The target, a capsid protein from an uncultured virus (possibly just one domain): MAFKRKSYRKKRVFKRRAIRRVYKRVMRPETKTIYNTGTTPCDTVGTISLLNGIQQGDTGDNREGRKITLKGIQLRGVDYATDTTGKDQMHRIMIVQQLRPNGTYPLINDILQATTISSLRNRYKLHDFKVLVDKTITLNASGESGSTRLIRIYKKLFLNQYFNSQNTGNVADIQTNALYLIAIGSNATGATAGAFGYTVQLSFVDN

The starting binder, a nanobody: DVQLQASGGGSVQAGGSLRLSCVASQNVSDFLALGWYRQVPGSQRERVALIVLEKIPYAGSVEGRFTISRDNAKNSIYLQMNNLKPEDSAVYYCRAIADGYYWGQGTQVTVSS

This is the structural model for those sequences.
Amino acid sequence: MAFKRKSYRKKRVFKRRAIRRVYKRVMRPETKTIYNTGTTPCDTVGTISLLNGIQQGDTGDNREGRKITLKGIQLRGVDYATDTTGKDQMHRIMIVQQLRPNGTYPLINDILQATTISSLRNRYKLHDFKVLVDKTITLNASGESGSTRLIRIYKKLFLNQYFNSQNTGNVADIQTNALYLIAIGSNATGATAGAFGYTVQLSFVDN
Amino acid sequence: DVQLQASGGGSVQAGGSLRLSCVASQNVSDFLALGWYRQVPGSQRERVALIVLEKIPYAGSVEGRFTISRDNAKNSIYLQMNNLKPEDSAVYYCRAIADGYYWGQGTQVTVSS
């Protein structure tokens, strides 16, 4: 008998009946939510940060097995400039999906032709990466309202993520669908570059 | 809505020190950024110091002289201003970033030569 009940919406107070139908909970796993924080410079070198490194374990902050379904990603943060010379600077903030990771971080030049604000995709690797978010922000550290920018990103997802037998919490664990934050800026590394500080929320279902 | 209450301004001789305080209506650990701006007459407000997670960008003109700190138990941030110069004379505003952008009311700092 493959089909059973759909009674979760009944909002029952009868715990005894829910216990007798516990197979509905087993067949419809709960969504887990985890949070991470990070900071990254926004400069002409560029950075890549892994967003969905999830360790295996028995807590609510862990995956149980080697497969999950990513349901969404939310990123909230403050993007800011540090150059006080009164010149504008631009930041580029991207979220990129790598469909088949190979155990190491990609280079930015695998995704873009150059590490610049205006660069287009690397045409030889279009099928390896999907750009989910690509924001360009202009900032001015001497400006009142232009020196910082609240960044809000929400992406509804439905991505099956497979992991190998490793449990490093890093890209080496991931067989499919790594998600990266890329940050690029128009100013060189150092005191004149800006930065991005963020909190990321991942929602997923264990299988 | 976030409310910010700044205090601690005043008059001081050059080379002196002042400490500004800003009390928030919400837990300061819940903000994405929290810090101080200042406005010199005839100019826009400029960033003095801003706490963004574990990073603290300072304005170049105050680096080494000013220190921002946070006290979560008192829902407060502070700006310790040492070796004050006449150029530091301004109205100082606290600023928070959370679900939006918020300003406190200003507190006047006057540094006489």
């Amino acid at each position: 008998m493959a089909f059973k009940r759909k009674s979760y919406r009944k909002k029952r107070v009868f715990k005894r009946r829910a216990i007798r139908r516990v197979y509905k909970r087993v067949m419809r796993p709960e969504t887990k939510t985890i949070y991470n924080t990070g900071t990254t410079p926004c400069d002409t070198v560029g950075t890549i940060s892994l967003l969905n490194g999830i360790q295996q374990g028995d807590t609510g902050d862990n995956r149980e097995g080697r497969k999950i379904t990513l349901k969404g990603i939310q990123l909230r943060g403050v993007d800011y400039a540090t150059d006080t010379t009164g010149k504008d600077q631009m930041h580029r903030i991207m979220i990129v999906q790598q469909l088949r990771p190979n155990g190491t971080y990609p280079l930015i030049n695998d995704i873009l032709q150059a590490t610049t604000i205006s660069s287009l995709r690397n045409r030889y690797k279009l099928h390896d990466f999907k750009v989910l978010v690509d924001k360009t922000i202009t900032l001015n550290a001497s400006g009142e309202s232009g020196s910082t920018r609240l960044i809000r990103i929400y992406k509804k997802l439905f991505l099956n993520q497979y992991f190998n037998s490793q449990n490093t919490g890093n890209v080496a664990d991931i067989q499919t669908n790594a998600l990266y934050l890329i940050a690029i800026g128009s100013n060189a590394t150092g005191a004149t570059a800006g930065a991005f500080g963020y909190t990321v929320q991942l929602s997923f279902v264990d299988n | 809505d976030v409310q910010l209450q700044a205090s601690g301004g005043g008059s001081v001789q050059a080379g002196g020190s002042l400490r500004l305080s800003c009390v928030a209506s919400q837990n300061v650990s819940d903000f994405l950024a929290l810090g101080w701006y200042r406005q010199v007459p005839g100019s826009q407000r400029e960033r003095v110091a801003l706490i963004v997670l574990e990073k603290i960008p300072y304005a170049g003109s105050v680096e080494g002289r000013f220190t921002i700190s946070r006290d979560n138990a008192k829902n407060s941030i502070y700006l310790q201003m040492n070796n004050l110069k006449p150029e530091d004379s301004a109205v100082y505003y606290c600023r928070a970033i959370a679900d939006g952008y918020y300003w406190g009311q200003g507190t006047q700092v006057t540094v006489s030569s």

The site is mostly a surface of strands, where the target presents V78, Y80 and L150, with T37, T39, R76 and R152 around them. The binder's CDRs cover this patch, while its framework reaches the target's helical residues E144 and S147. Numbering is sequential along each chain and follows no antibody scheme. Every structure and effect described here is computed, and none is measured.

## Step 1: L32A+A98S+Y101N

This combination is computed to be unfavorable. In CDR1, A32 gives up leucine's packing on target R76 and G77. In CDR3, S98 stays peripheral, while N101 loses tyrosine's packing on target R149 and L150 and its hydrogen bond to the L150 backbone. Lost contact surface is a likely cause, though the mutations can't be separated. The starting binder remains the parent sequence.

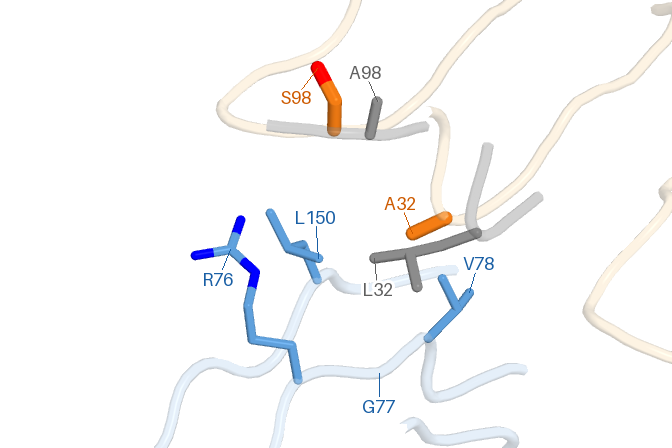
L32A and A98S near target R76, G77, V78 and L150, with old side chains gray, new ones orange and target residues blue. Throughout, dashed lines are the polar contacts of just the one model drawn; some don't hold up in repeat predictions, and the text doesn't count them.

## Step 2: L32K+G100N+Y101R

These mutations are predicted to destabilize the complex severely. No reliable binding pose emerges, so the new contacts are unknown. Positive charges replacing L32 and Y101 plausibly suit neither target L150 nor the arginines R76 and R149. The parent sequence is unchanged.

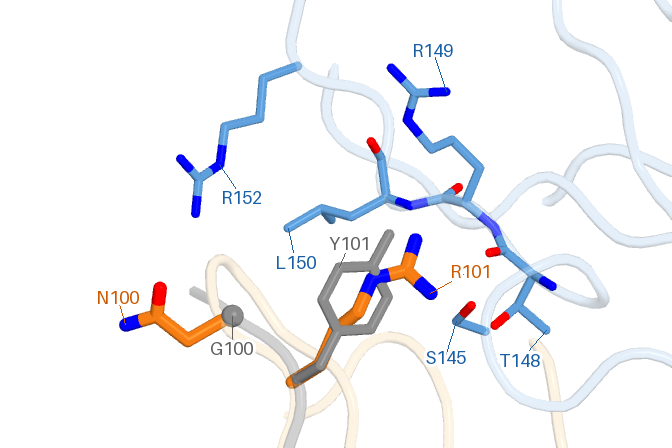
Y101R and G100N, overlaid on the earlier design's pose, with target S145, T148, R149, L150 and R152.

## Step 3: G100T

G100T is expected to enhance affinity, and it enters the parent sequence. Glycine at this CDR3 position skims target L150 and R152, and threonine only skims L150. Elsewhere, framework Y37 and R47 gain hydrogen bonds to target T148. The effect may be indirect, since threonine's own contacts don't explain it.

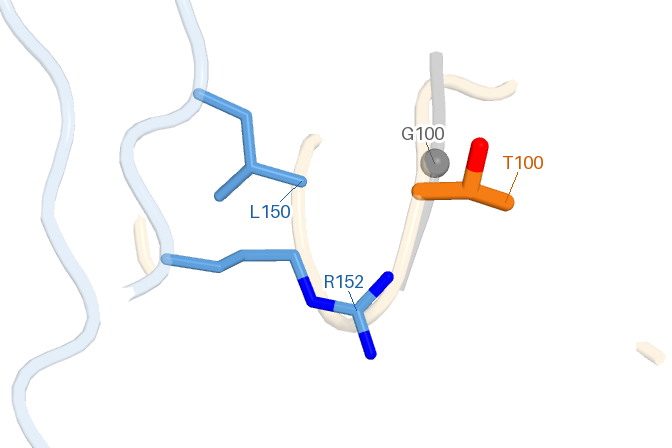
G100T beside target L150 and R152.

## Step 4: A98W

Predicted affinity is essentially unchanged by A98W, which is not kept. Alanine grazes target L150, and the much larger tryptophan only grazes R76 and L150. The position apparently has room for bulk without burying it.

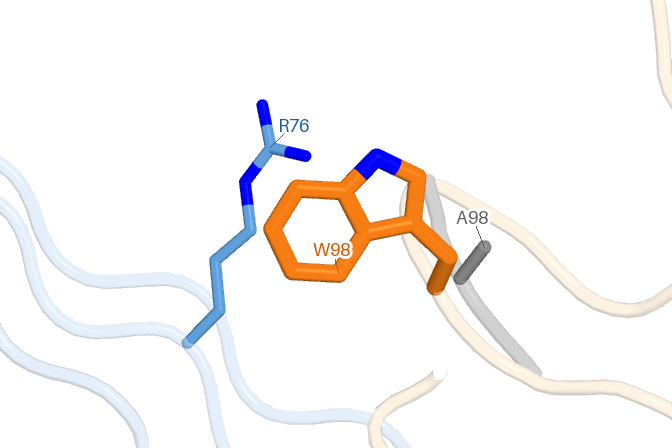
A98W with target R76.

## Step 5: K55L

K55L is predicted to stabilize the complex and is carried forward. Lysine in CDR2 packs against target T39, whereas leucine reaches both T39 and Y80. Binder V52 also gains contact with target G197, and binder L53 trades target Y198 for T37. A nonpolar side chain lying against the Y80 ring is a reasonable explanation.

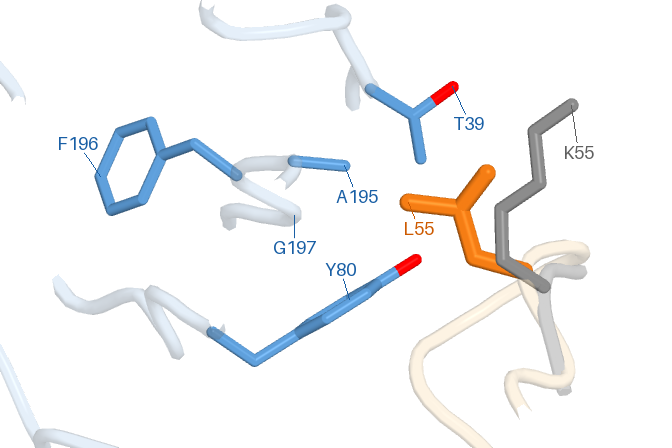
K55L among target T39, Y80, A195, F196 and G197.

## Step 6: L53E+R95K+Y101F

The set is computed to be strongly unfavorable and is dropped. The model finds no dependable pose. In the parent sequence, L53 rests on target T37, T39 and G197, where a glutamate could be costly to bury. The milder changes shorten the basic side chain near target E144 and remove the Y101 hydroxyl, and either could also contribute.

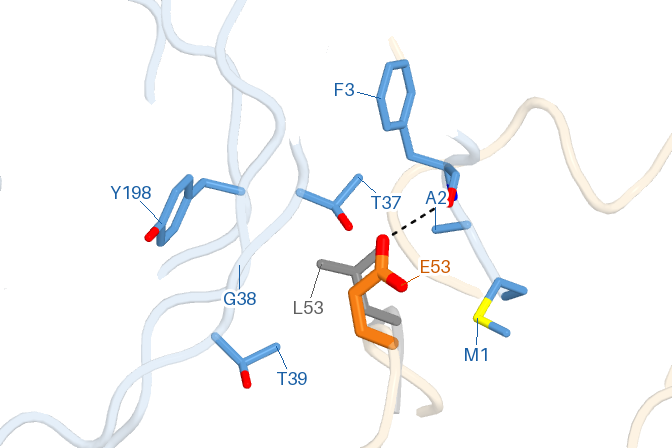
L53E with target M1, A2, F3, T37, G38, T39 and Y198.

## Step 7: T100D

T100D is computed to be neutral, so threonine stays. Threonine brushes target L150, and aspartate brushes L150 and R152. Despite the opposite charges, no salt bridge to R152 appears.

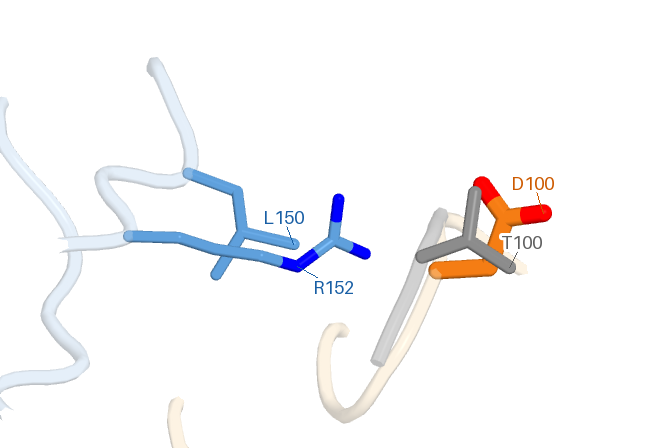
T100D beside target L150 and R152.

## Step 8: A98P

A large reduction in affinity is expected from A98P. Proline packs on target L150, which alanine only grazes, but neighboring binder I97 loses its packing on target V78 and L150. Binder L32 also shifts off target R76. Proline's constrained backbone probably reshapes CDR3 at the expense of I97. The parent sequence keeps A98.

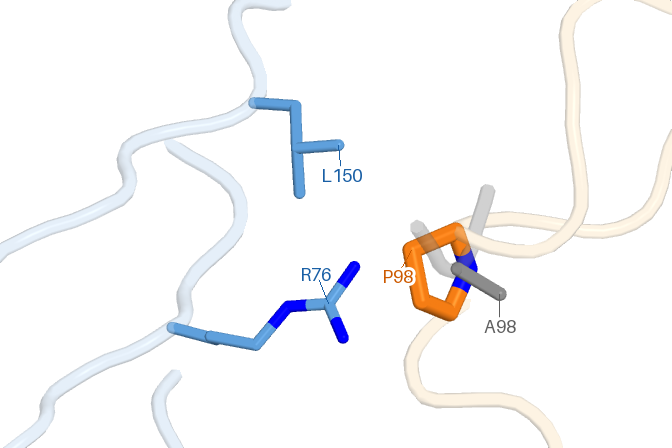
A98P near target R76 and L150.

## Step 9: L55V

L55V is predicted to destabilize the complex substantially, and leucine is retained. Valine still contacts target T39 but no longer Y80. Binder R47 also loses its packing on that ring, and binder V52 comes off target G197. Being hydrophobic is apparently not enough here, and the shorter, beta-branched side chain seems unable to span T39 and Y80.

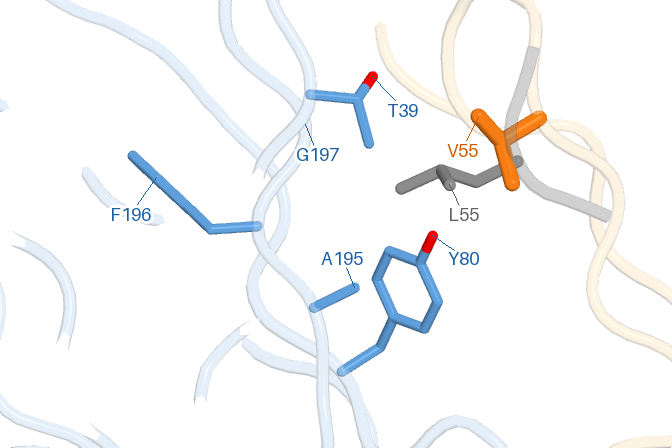
L55V among target T39, Y80, A195, F196 and G197.

## Step 10: L53S+P57E+I97F

Together these are expected to reduce affinity sharply, leaving the parent sequence as it is. Without a trustworthy pose, only the old contacts offer clues: L53 covers target T37, T39 and G197, P57 lies on target Y80, and I97 sits on target V78 and L150. The first two become polar and the third bulkier, so any of these fits could suffer.

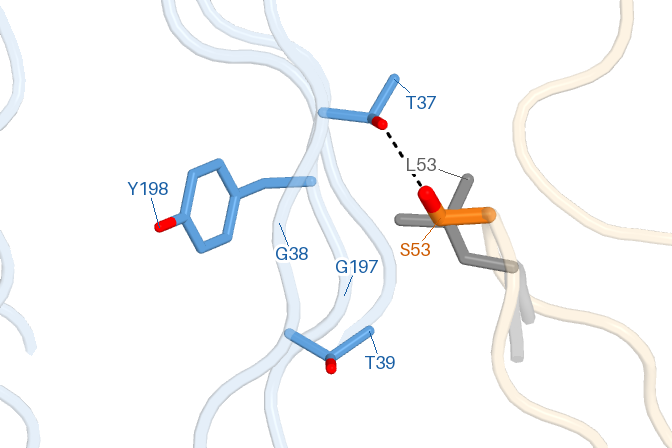
L53S with target T37, G38, T39, G197 and Y198.

## Step 11: L53I+I97T+Y101N

This trio is computed to be highly unfavorable and is discarded. I53 preserves leucine's contacts, but T97 only skims target V78 and L150, and N101 makes no lasting contact. Framework R45 also loses its salt bridge to target E144. The pattern suggests that uncovering the hydrophobic patch under CDR3 is costly, though no mutation is isolated.

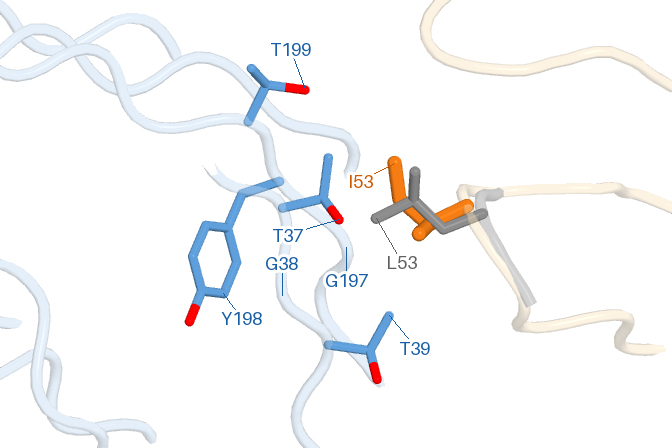
L53I with target T37, G38, T39, G197, Y198 and T199.

## Step 12: L32H

The model predicts that L32H destabilizes the complex, so L32 stays. Leucine packs on target R76 and V78, and histidine on R76 and L150. Since packing persists, the cost may come from placing a flat, polar ring on a largely aliphatic surface.

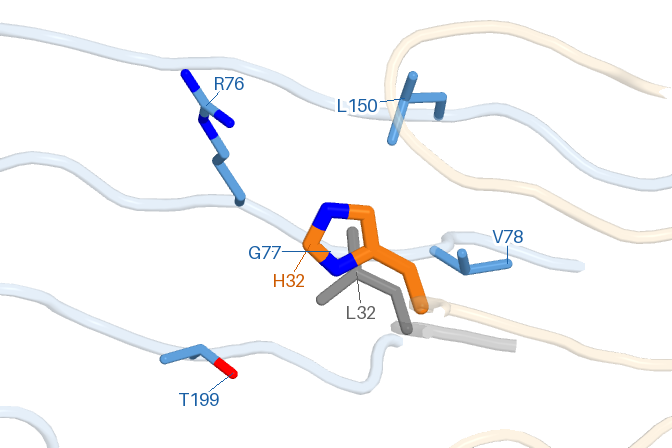
L32H near target R76, G77, V78, L150 and T199.

## Step 13: D30R+I56T+A98Y

The combination is computed to be favorable and becomes the parent sequence. Positions 30 in CDR1 and 56 in CDR2 have no persistent target contact before or after, and Y98 grazes target R76 and L150 as alanine does. Elsewhere, binder L50 gains packing on target T148. The mutated residues' contacts don't explain the gain, and none can be credited alone.

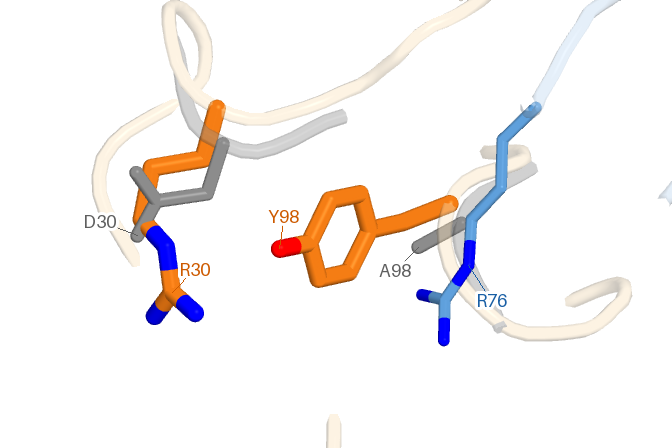
A98Y and D30R with target R76.

## Step 14: R95L

R95L is expected to reduce affinity and is not adopted. Arginine in CDR3 lightly touches target E144 and T148, while leucine has no stable contact. Binder Y101 gains a hydrogen bond to the target T148 backbone, which evidently doesn't compensate. A positive charge near E144 may help even without close pairing.

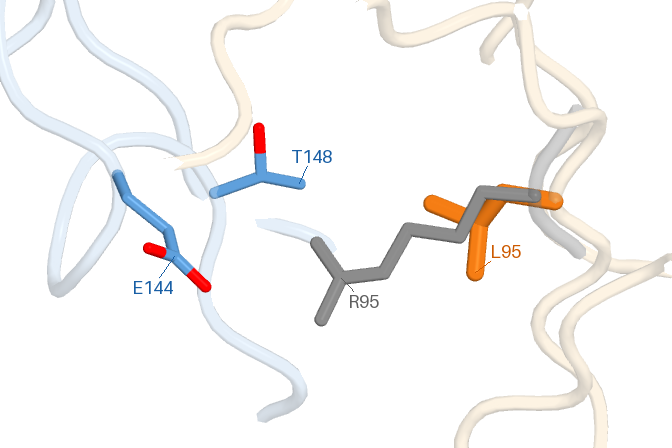
R95L near target E144 and T148.

## Step 15: L55I+P57N+Y101R

Strong destabilization of the complex is predicted for this set, and the parent sequence stands. I55 keeps target T39 but loses Y80, as valine does. N57 replaces proline's packing on target Y80 with a hydrogen bond. R101 only skims the target around R149 and L150, and framework Y37 and R47 lose their hydrogen bonds to target T148. The losses around Y80 and L150 could both matter.

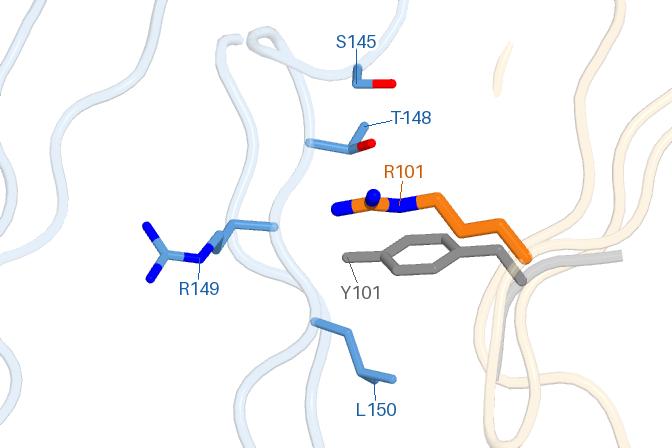
Y101R with target S145, T148, R149 and L150.

## Step 16: T100G

T100G leaves predicted affinity about the same, and T100 is kept. Both residues only brush target L150 and R152. Binder L32 loses its packing on target V78 with little consequence. The benefit of threonine in step 3 therefore seems to depend on the surrounding sequence.

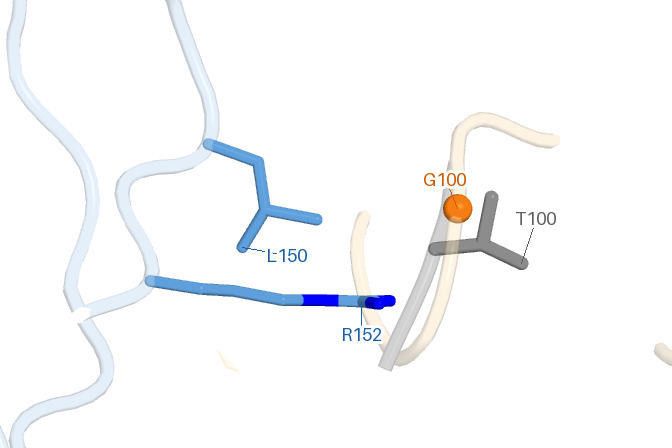
T100G beside target L150 and R152.

## Step 17: L50Y

L50Y is computed to be very unfavorable and is rejected. Leucine in CDR2 packs on target Y80 and T148, while the tyrosine variant yields no credible pose. The larger ring probably doesn't fit that space.

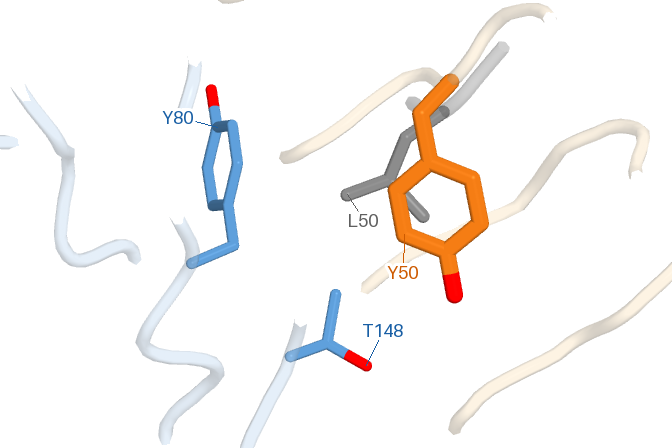
L50Y with target Y80 and T148.

The best design overall comes from step 13. It carries D30R+K55L+I56T+A98Y+G100T and is predicted to bind far better than the starting binder, with a confidently modelled interface.

Its sequence: DVQLQASGGGSVQAGGSLRLSCVASQNVSRFLALGWYRQVPGSQRERVALIVLELTPYAGSVEGRFTISRDNAKNSIYLQMNNLKPEDSAVYYCRAIYDTYYWGQGTQVTVSS

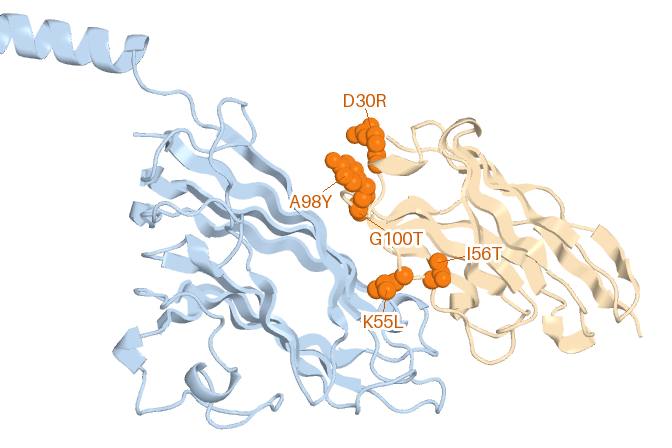
The final complex, with the target pale blue, the binder pale orange and side chains that differ from the start as orange spheres.

For this target, the predictions favor well-fitted nonpolar side chains over V78, Y80 and L150. In CDR2, that means leucine at 55 to span target T39 and Y80, and leucine at 50 against target Y80 and T148, with V52, L53 and P57 completing the surface. Binder L32, I97 and Y101 cover the region around target R76, V78 and L150. The support for L53, P57, I97 and Y101 is less direct, since they only change alongside other mutations.

Polar contacts surround this core in the model. Binder Y37 and R47 hydrogen-bond to target T148, binder E54 to target T39, and binder R45 pairs with target E144. Arginine is also favored over leucine at binder position 95.

Binder positions 98 and 100 tolerate varied side chains, except for proline at 98. The predictions also argue against beta-branched residues at 55, tyrosine at 50, histidine at 32, and combinations that replace the hydrophobic contacts with small, polar or charged side chains.